Designing a minibinder against the toxin RelE

The target is RelE from Alphaproteobacteria, the toxin of a toxin-antitoxin addiction module. The site centers on a helix bearing glycine, tyrosine and leucine residues, flanked by another helical stretch, strands and loops with charged side chains.

Target sequence: MDRREIRWIGSSYKDLCAMPIEVRQTFGYALGLAQNDLPYDHAKTLTGYKPNLIEILEDDDGDTYRAVYTAHFEDRIYVLHCFKKKSTSGRNLPKRDKETIEARLTEVRRLEAAGGRAKG

Starting binder sequence: KYKLTEEELRRVQPSFFDFLAHLRAAEAGEDEPEPFSPEELEEMYRLFERLVRKHNALVEAEEQ

The binder has 64 residues. Its first helix runs past target R3, Y13, R24, G28 and G32, while its second covers target Q25 and Y29 and reaches the target loop from L38 to H42. All structures and binding outcomes here come from computation, not measurement. Each mutant is made from, and compared with, the parent sequence, meaning the best design so far. Residues belong to the binder unless marked as the target's.

What does K1P+L51W, at the N-terminus and in the second helix, do to the design? It is predicted to weaken binding greatly. Proline, which has no amide hydrogen within a chain, here fails to keep the backbone hydrogen bond from K1 to target D41. Tryptophan retains leucine's contacts with target Q25 and Y29 and adds target T26, but V52 loses target Y29 and K54 loses its salt bridge to target E58. The large ring may displace its neighbors, though either mutation could be responsible.

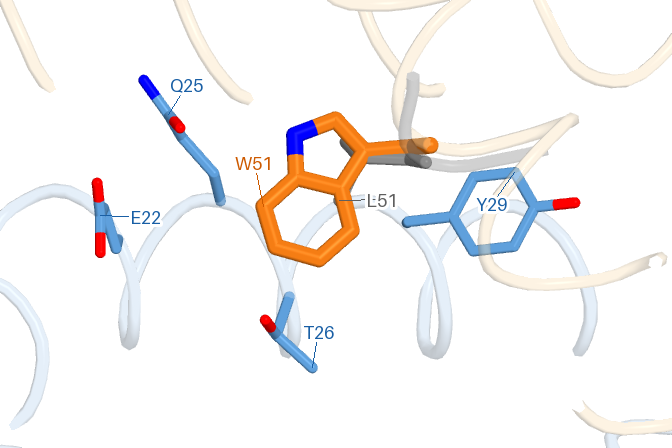
L51W beside target E22, Q25, T26 and Y29, with the old side chain gray, the new one orange and target residues blue. The close-ups each come from a single predicted structure, whose polar contacts are dashed; the discussion ignores those that don't recur across predictions.

How does H55M, in the second helix, fare? The calculation strongly disfavors it. H55 hydrogen-bonds to target Y29 and rests against both that ring and target Y40, whereas the methionine mutant cannot be placed reliably on the target. A flexible chain is probably a poor substitute for a flat ring between these tyrosines.

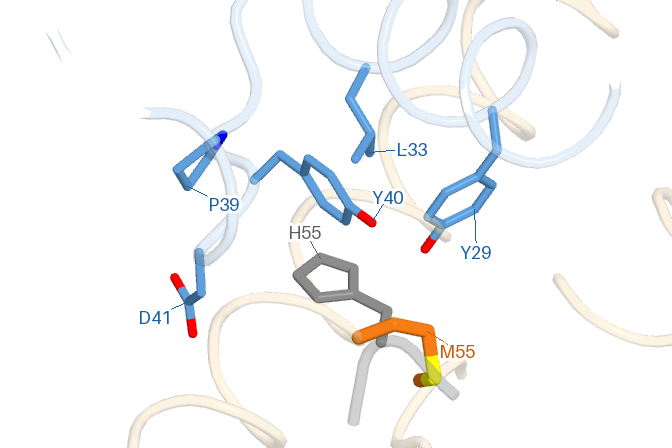
H55M laid onto the parent's pose, near target Y29, L33, P39, Y40 and D41.

What follows from D18N+L23I in the first helix? The pair is predicted to be neutral and is not kept. Uncharged asparagine gives up the salt bridge to target R3. Isoleucine stays against target Y13 and R24 but loses target C17 and the backbone hydrogen bond to target Y13. New contacts from V12 to target G32 and N36 may offset these losses.

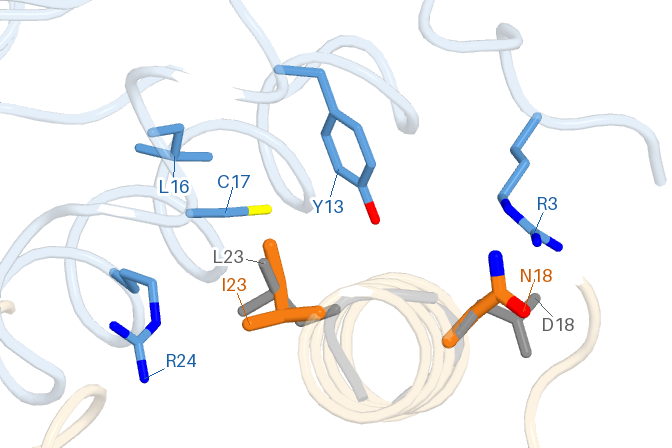
D18N+L23I with target R3, Y13, L16, C17 and R24.

How does the second helix respond to L47N+H55L? Predicted binding is much weaker. In the parent sequence, L47 lies against target Q25 and H55 engages target Y29 and Y40, but the mutant has no dependable bound arrangement. Removing the ring at 55 is again a plausible cause, although the polar asparagine at 47 may contribute.

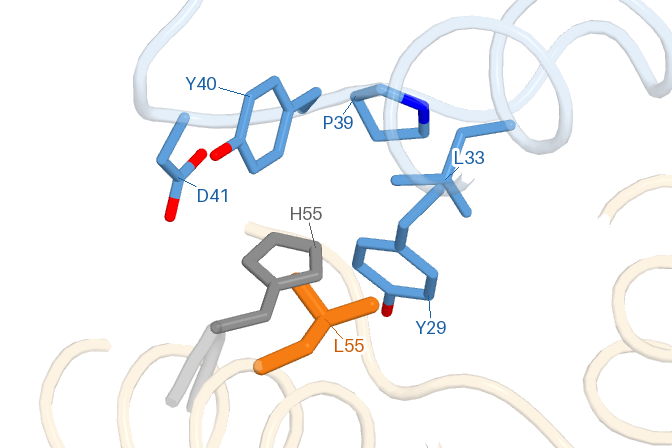
H55L with target Y29, L33, P39, Y40 and D41.

What is the effect of V12F in the first helix? The modelled interaction gets far weaker. Valine touches target L33, and phenylalanine extends to target Y29 and G32 as well. However, S15 loses target G32, and L23 no longer nestles against target Y13 and C17. The extra bulk seems to gain local contact at the expense of the fit farther along the helix.

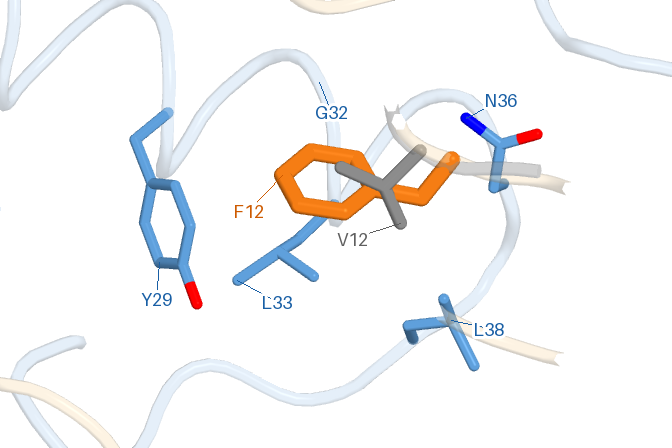
V12F among target Y29, G32, L33, N36 and L38.

What about L23F, later in the same helix? Predicted binding is essentially unchanged, so leucine stays. The ring keeps target C17 and R24 and exchanges target Y13 for target L16 and G28, while F19 loses target L16 and gains target I6. This patch appears able to rearrange around different hydrophobic side chains.

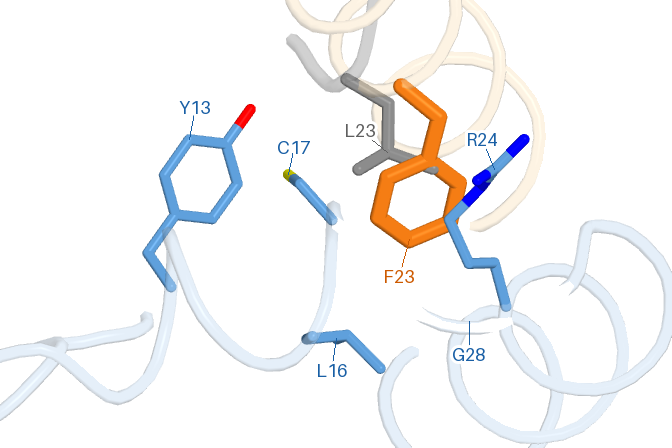
L23F with target Y13, L16, C17, R24 and G28.

How does L58H, in the loop after the second helix, compare? The calculation has no real preference, and the mutation is not carried forward. Histidine preserves leucine's contact with target H42 and adds a hydrogen bond to target D41, while L51 slips off target Q25. A new hydrogen bond may yield little when its partners could otherwise bond to water.

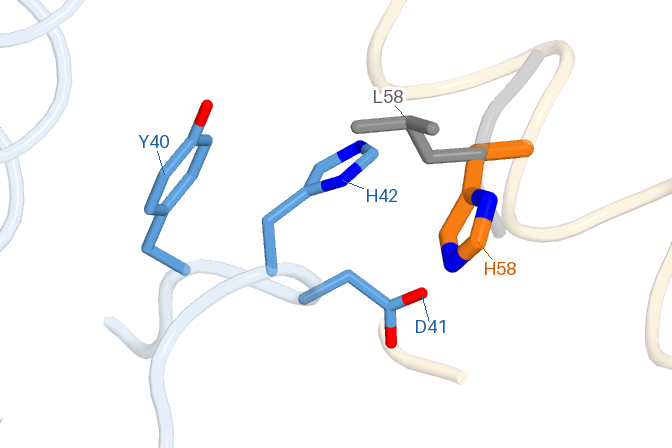
L58H beside target Y40, D41 and H42.

What happens with H55F+L58W? This mutant is predicted to strengthen binding and becomes the parent sequence. Phenylalanine gives up histidine's hydrogen bond but still lies against target Y29 and Y40, and now also meets target T26 and H42. W58 has no lasting contact, whereas L58 touched target H42. Together with the methionine and leucine mutants, this suggests that position 55 suits an aromatic ring, although F55 is not tested apart from W58.

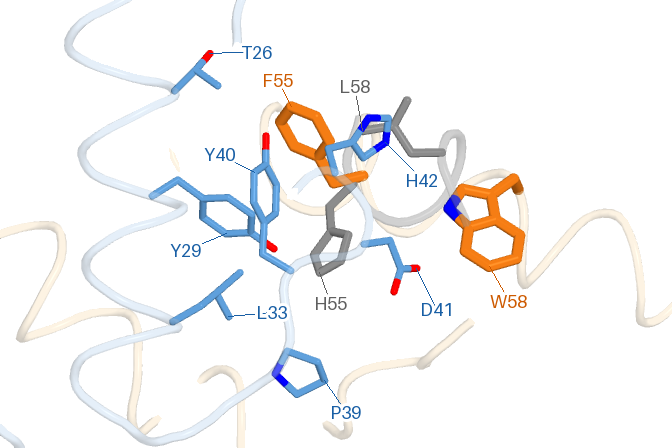
H55F+L58W with target T26, Y29, L33 and P39 through H42.

How does P14A+K54R, with a mutation in each helix, turn out? It is favored by the calculation, and both mutations join the parent sequence. Position 14 only grazes target R3 before and after, and arginine maintains lysine's salt bridge to target E58. Elsewhere, the D18 salt bridge to target R3 reappears, Y2 gains target L38, and V12 trades target G32 for target Y29. Alanine may steady the helix, and arginine offers a broader charged group, but their contributions cannot be separated.

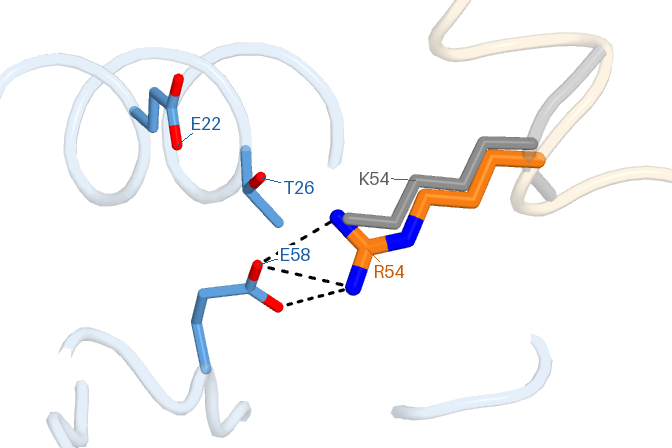
K54R with target E22, T26 and E58.

What comes of A26V+L47I, again spanning both helices? The pair is predicted to be strongly deleterious. Position 26 still touches target Y13 and position 47 target Q25, yet F55 loses target T26 and H42. Both new side chains branch close to the backbone, which helices tend to accommodate poorly, so they may disturb how the binder sits.

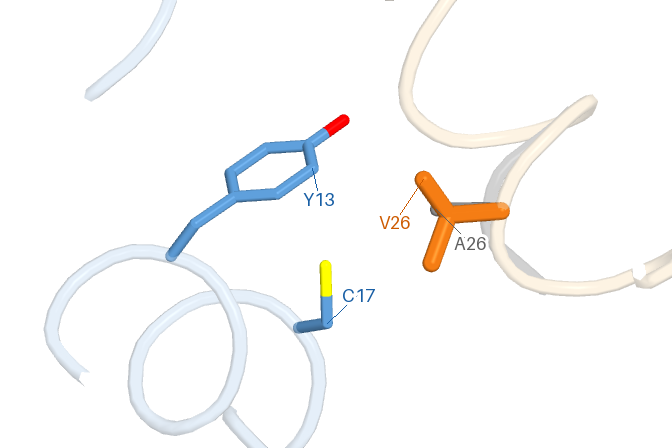
A26V beside target Y13 and C17.

What does F16L do in the first helix? The modelled interaction gets stronger, and this mutant becomes the parent sequence. Phenylalanine touches target Q25, G28 and Y29, whereas leucine keeps only target G28. Lost contact does not itself explain a gain, but the smaller side chain may fit more comfortably where the helices approach each other over a glycine.

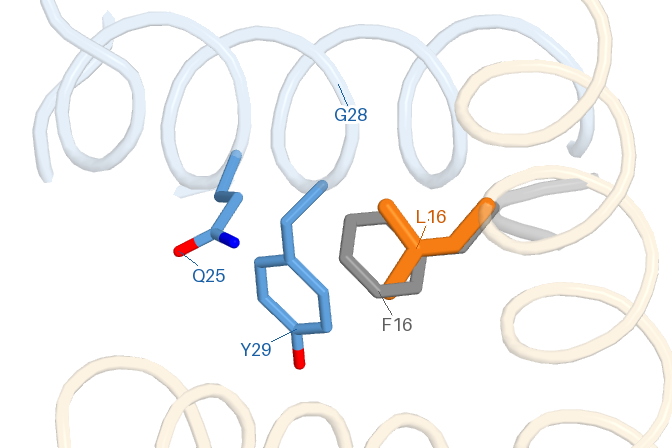
F16L facing target Q25, G28 and Y29.

How does K1R at the N-terminus affect the design? Predicted binding is weaker. Both residues are positively charged, and both merely brush target D41. L4 gains target L33 and L38, while Y2 loses target L38 and N56 no longer rests against target Y29. The contacts of position 1 itself do not explain the result.

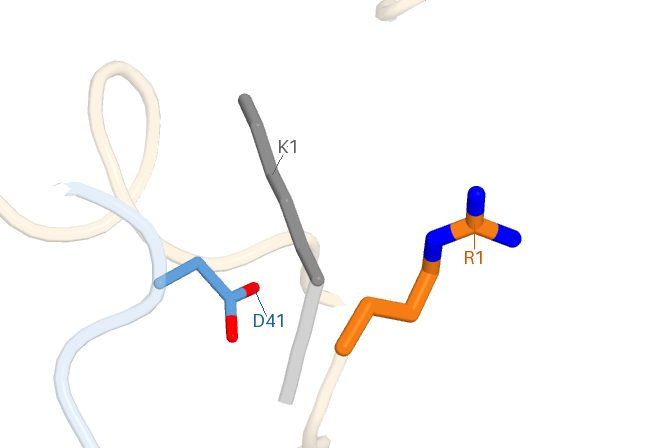
K1R near target D41.

What about L4G, in the same loop? It is strongly disfavored by the calculation. L4 makes only glancing contact with target Y29, L33 and L38, yet with glycine no convincing complex emerges. Glycine removes a hydrophobic side chain and frees the backbone, so leucine may help hold this end of the binder in shape.

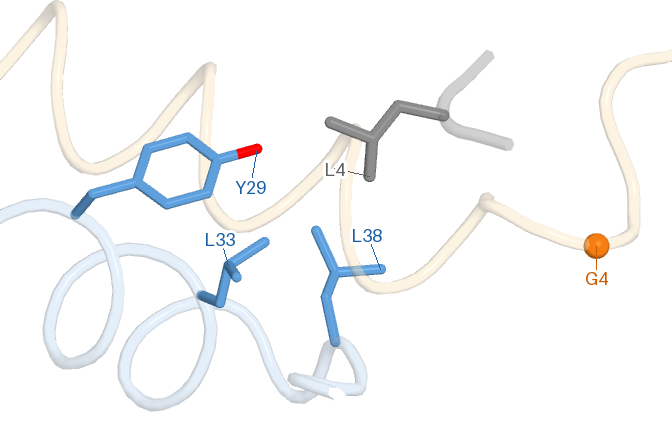
L4G laid onto the parent's pose, near target Y29, L33 and L38.

What results from P35E+L47I, in the connecting loop and second helix? The combination is predicted to weaken binding. Position 35 has no persistent target contact in either form, and isoleucine still meets target Q25. L23 loses target C17 and N56 loosens against target Y29, despite added contacts at the N-terminus. A more flexible loop or the branching at 47 could be the cause.

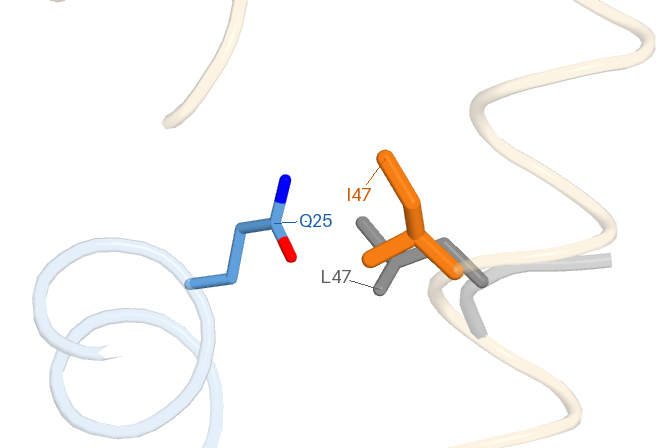
L47I beside target Q25.

How does E8Q+E42A, which removes a negative charge from each helix, fare? The modelled interaction gets weaker. Glutamine lies against target L38 as glutamate does, and position 42 has no steady partner on the target. L4 takes over from Y2 at target L38. These small shifts offer no clear explanation.

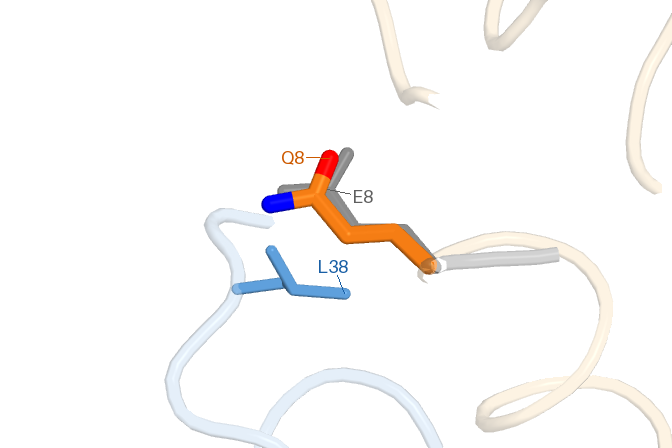
E8Q beside target L38.

What happens when both ends change in K1R+E63N? Predicted binding is far weaker. Position 1 loses its faint contact with target D41, and position 63 remains outside the interface. F55 loses target H42 and N56 loses its hydrogen bond to target Y29, although R54 gains one to target T26. The drop exceeds that of K1R alone, suggesting that E63N adds an indirect cost in this background.

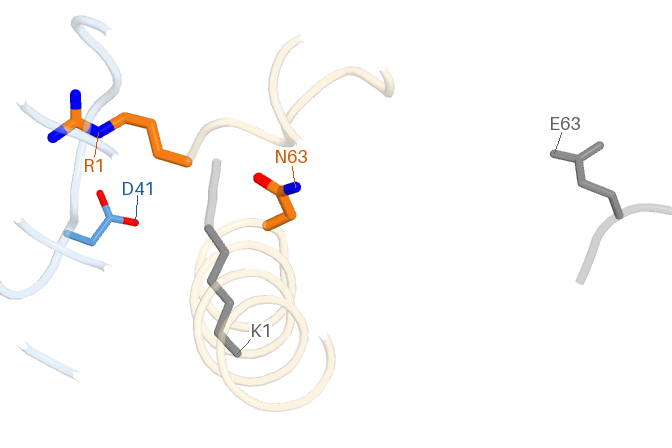
K1R+E63N with target D41.

What is the outcome of E8D+E27S, toward opposite ends of the first helix? The calculation heavily disfavors it. Aspartate still reaches target L38, but short, uncharged serine cannot replace the salt bridge from E27 to target R24. The binder shifts, with Y2 leaving target L38 and P39 and binder L16 leaving target G28. That salt bridge may anchor the helix, though E27S is not tested alone.

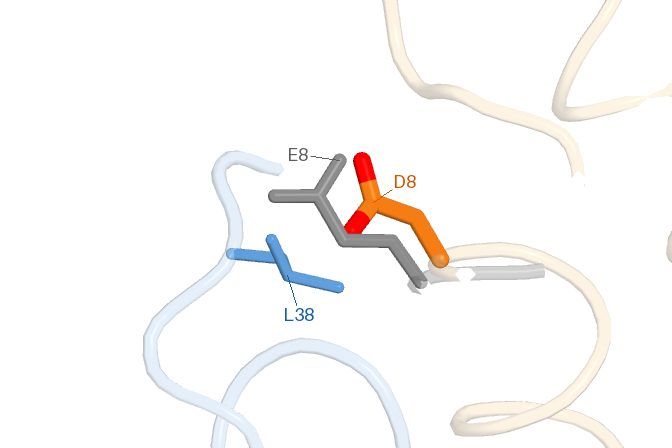
E8D beside target L38.

How does H22G+L47I, with a mutation in each helix, compare? It is predicted to be deleterious. Glycine keeps the hydrogen bond to target Y13, which uses the binder's backbone, and isoleucine keeps target Q25. Among other shifts, L23 loses target C17 and Y2 loses target L38. Glycine may loosen the helix, but L47I is also suspect, since every mutant containing it is disfavored.

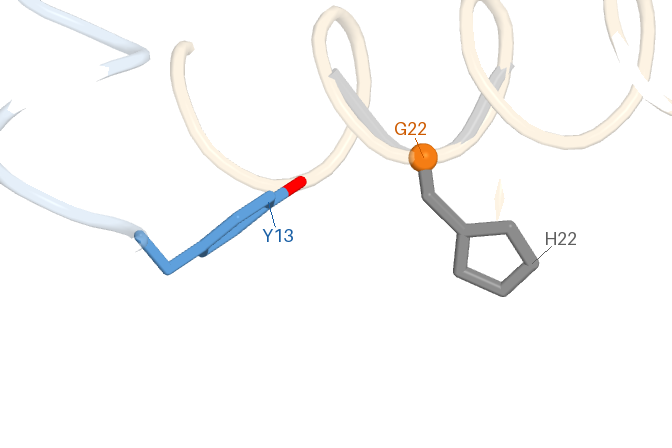
H22G beside target Y13.

The best design overall is P14A+F16L+K54R+H55F+L58W. Its predicted binding is much stronger than that of the starting binder, and its interface is modelled with confidence.

Final sequence: KYKLTEEELRRVQASLFDFLAHLRAAEAGEDEPEPFSPEELEEMYRLFERLVRRFNAWVEAEEQ

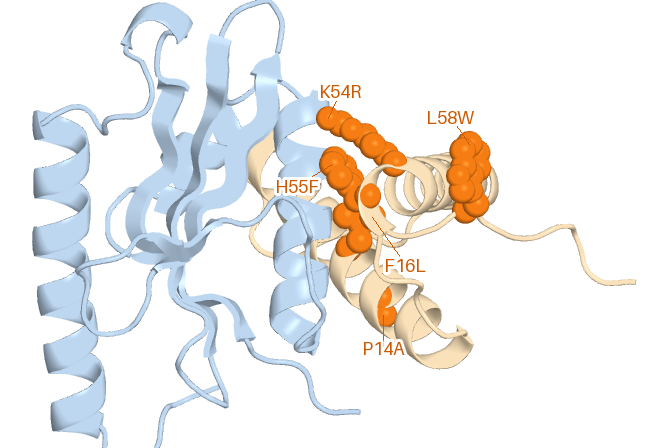
The final complex, with the target pale blue, the binder pale orange and side chains that differ from the start as orange spheres.

The predictions favor a binder that surrounds target Y29 with hydrophobic side chains at V12, F48, L51 and V52, plus a hydrogen bond from N56. They favor a ring at 55, where phenylalanine also reaches target T26, Y40 and H42. Along the glycine-bearing target helix, moderate size is preferred, with valine at 12 and leucine at 16 each favored over phenylalanine. F19 covers target W8, L16, G28 and L31, and position 23 tolerates several hydrophobic shapes. Around this core, the best model pairs D18 with target R3, E27 with target R24 and R54 with target E58.

The calculations argue against methionine at 55, extra bulk at 12, glycine at 4 and arginine at 1. Less certainly, because the evidence comes from paired mutations, they also discourage leucine at 55, tryptophan at 51, isoleucine at 47 and loss of the negative charge at 27.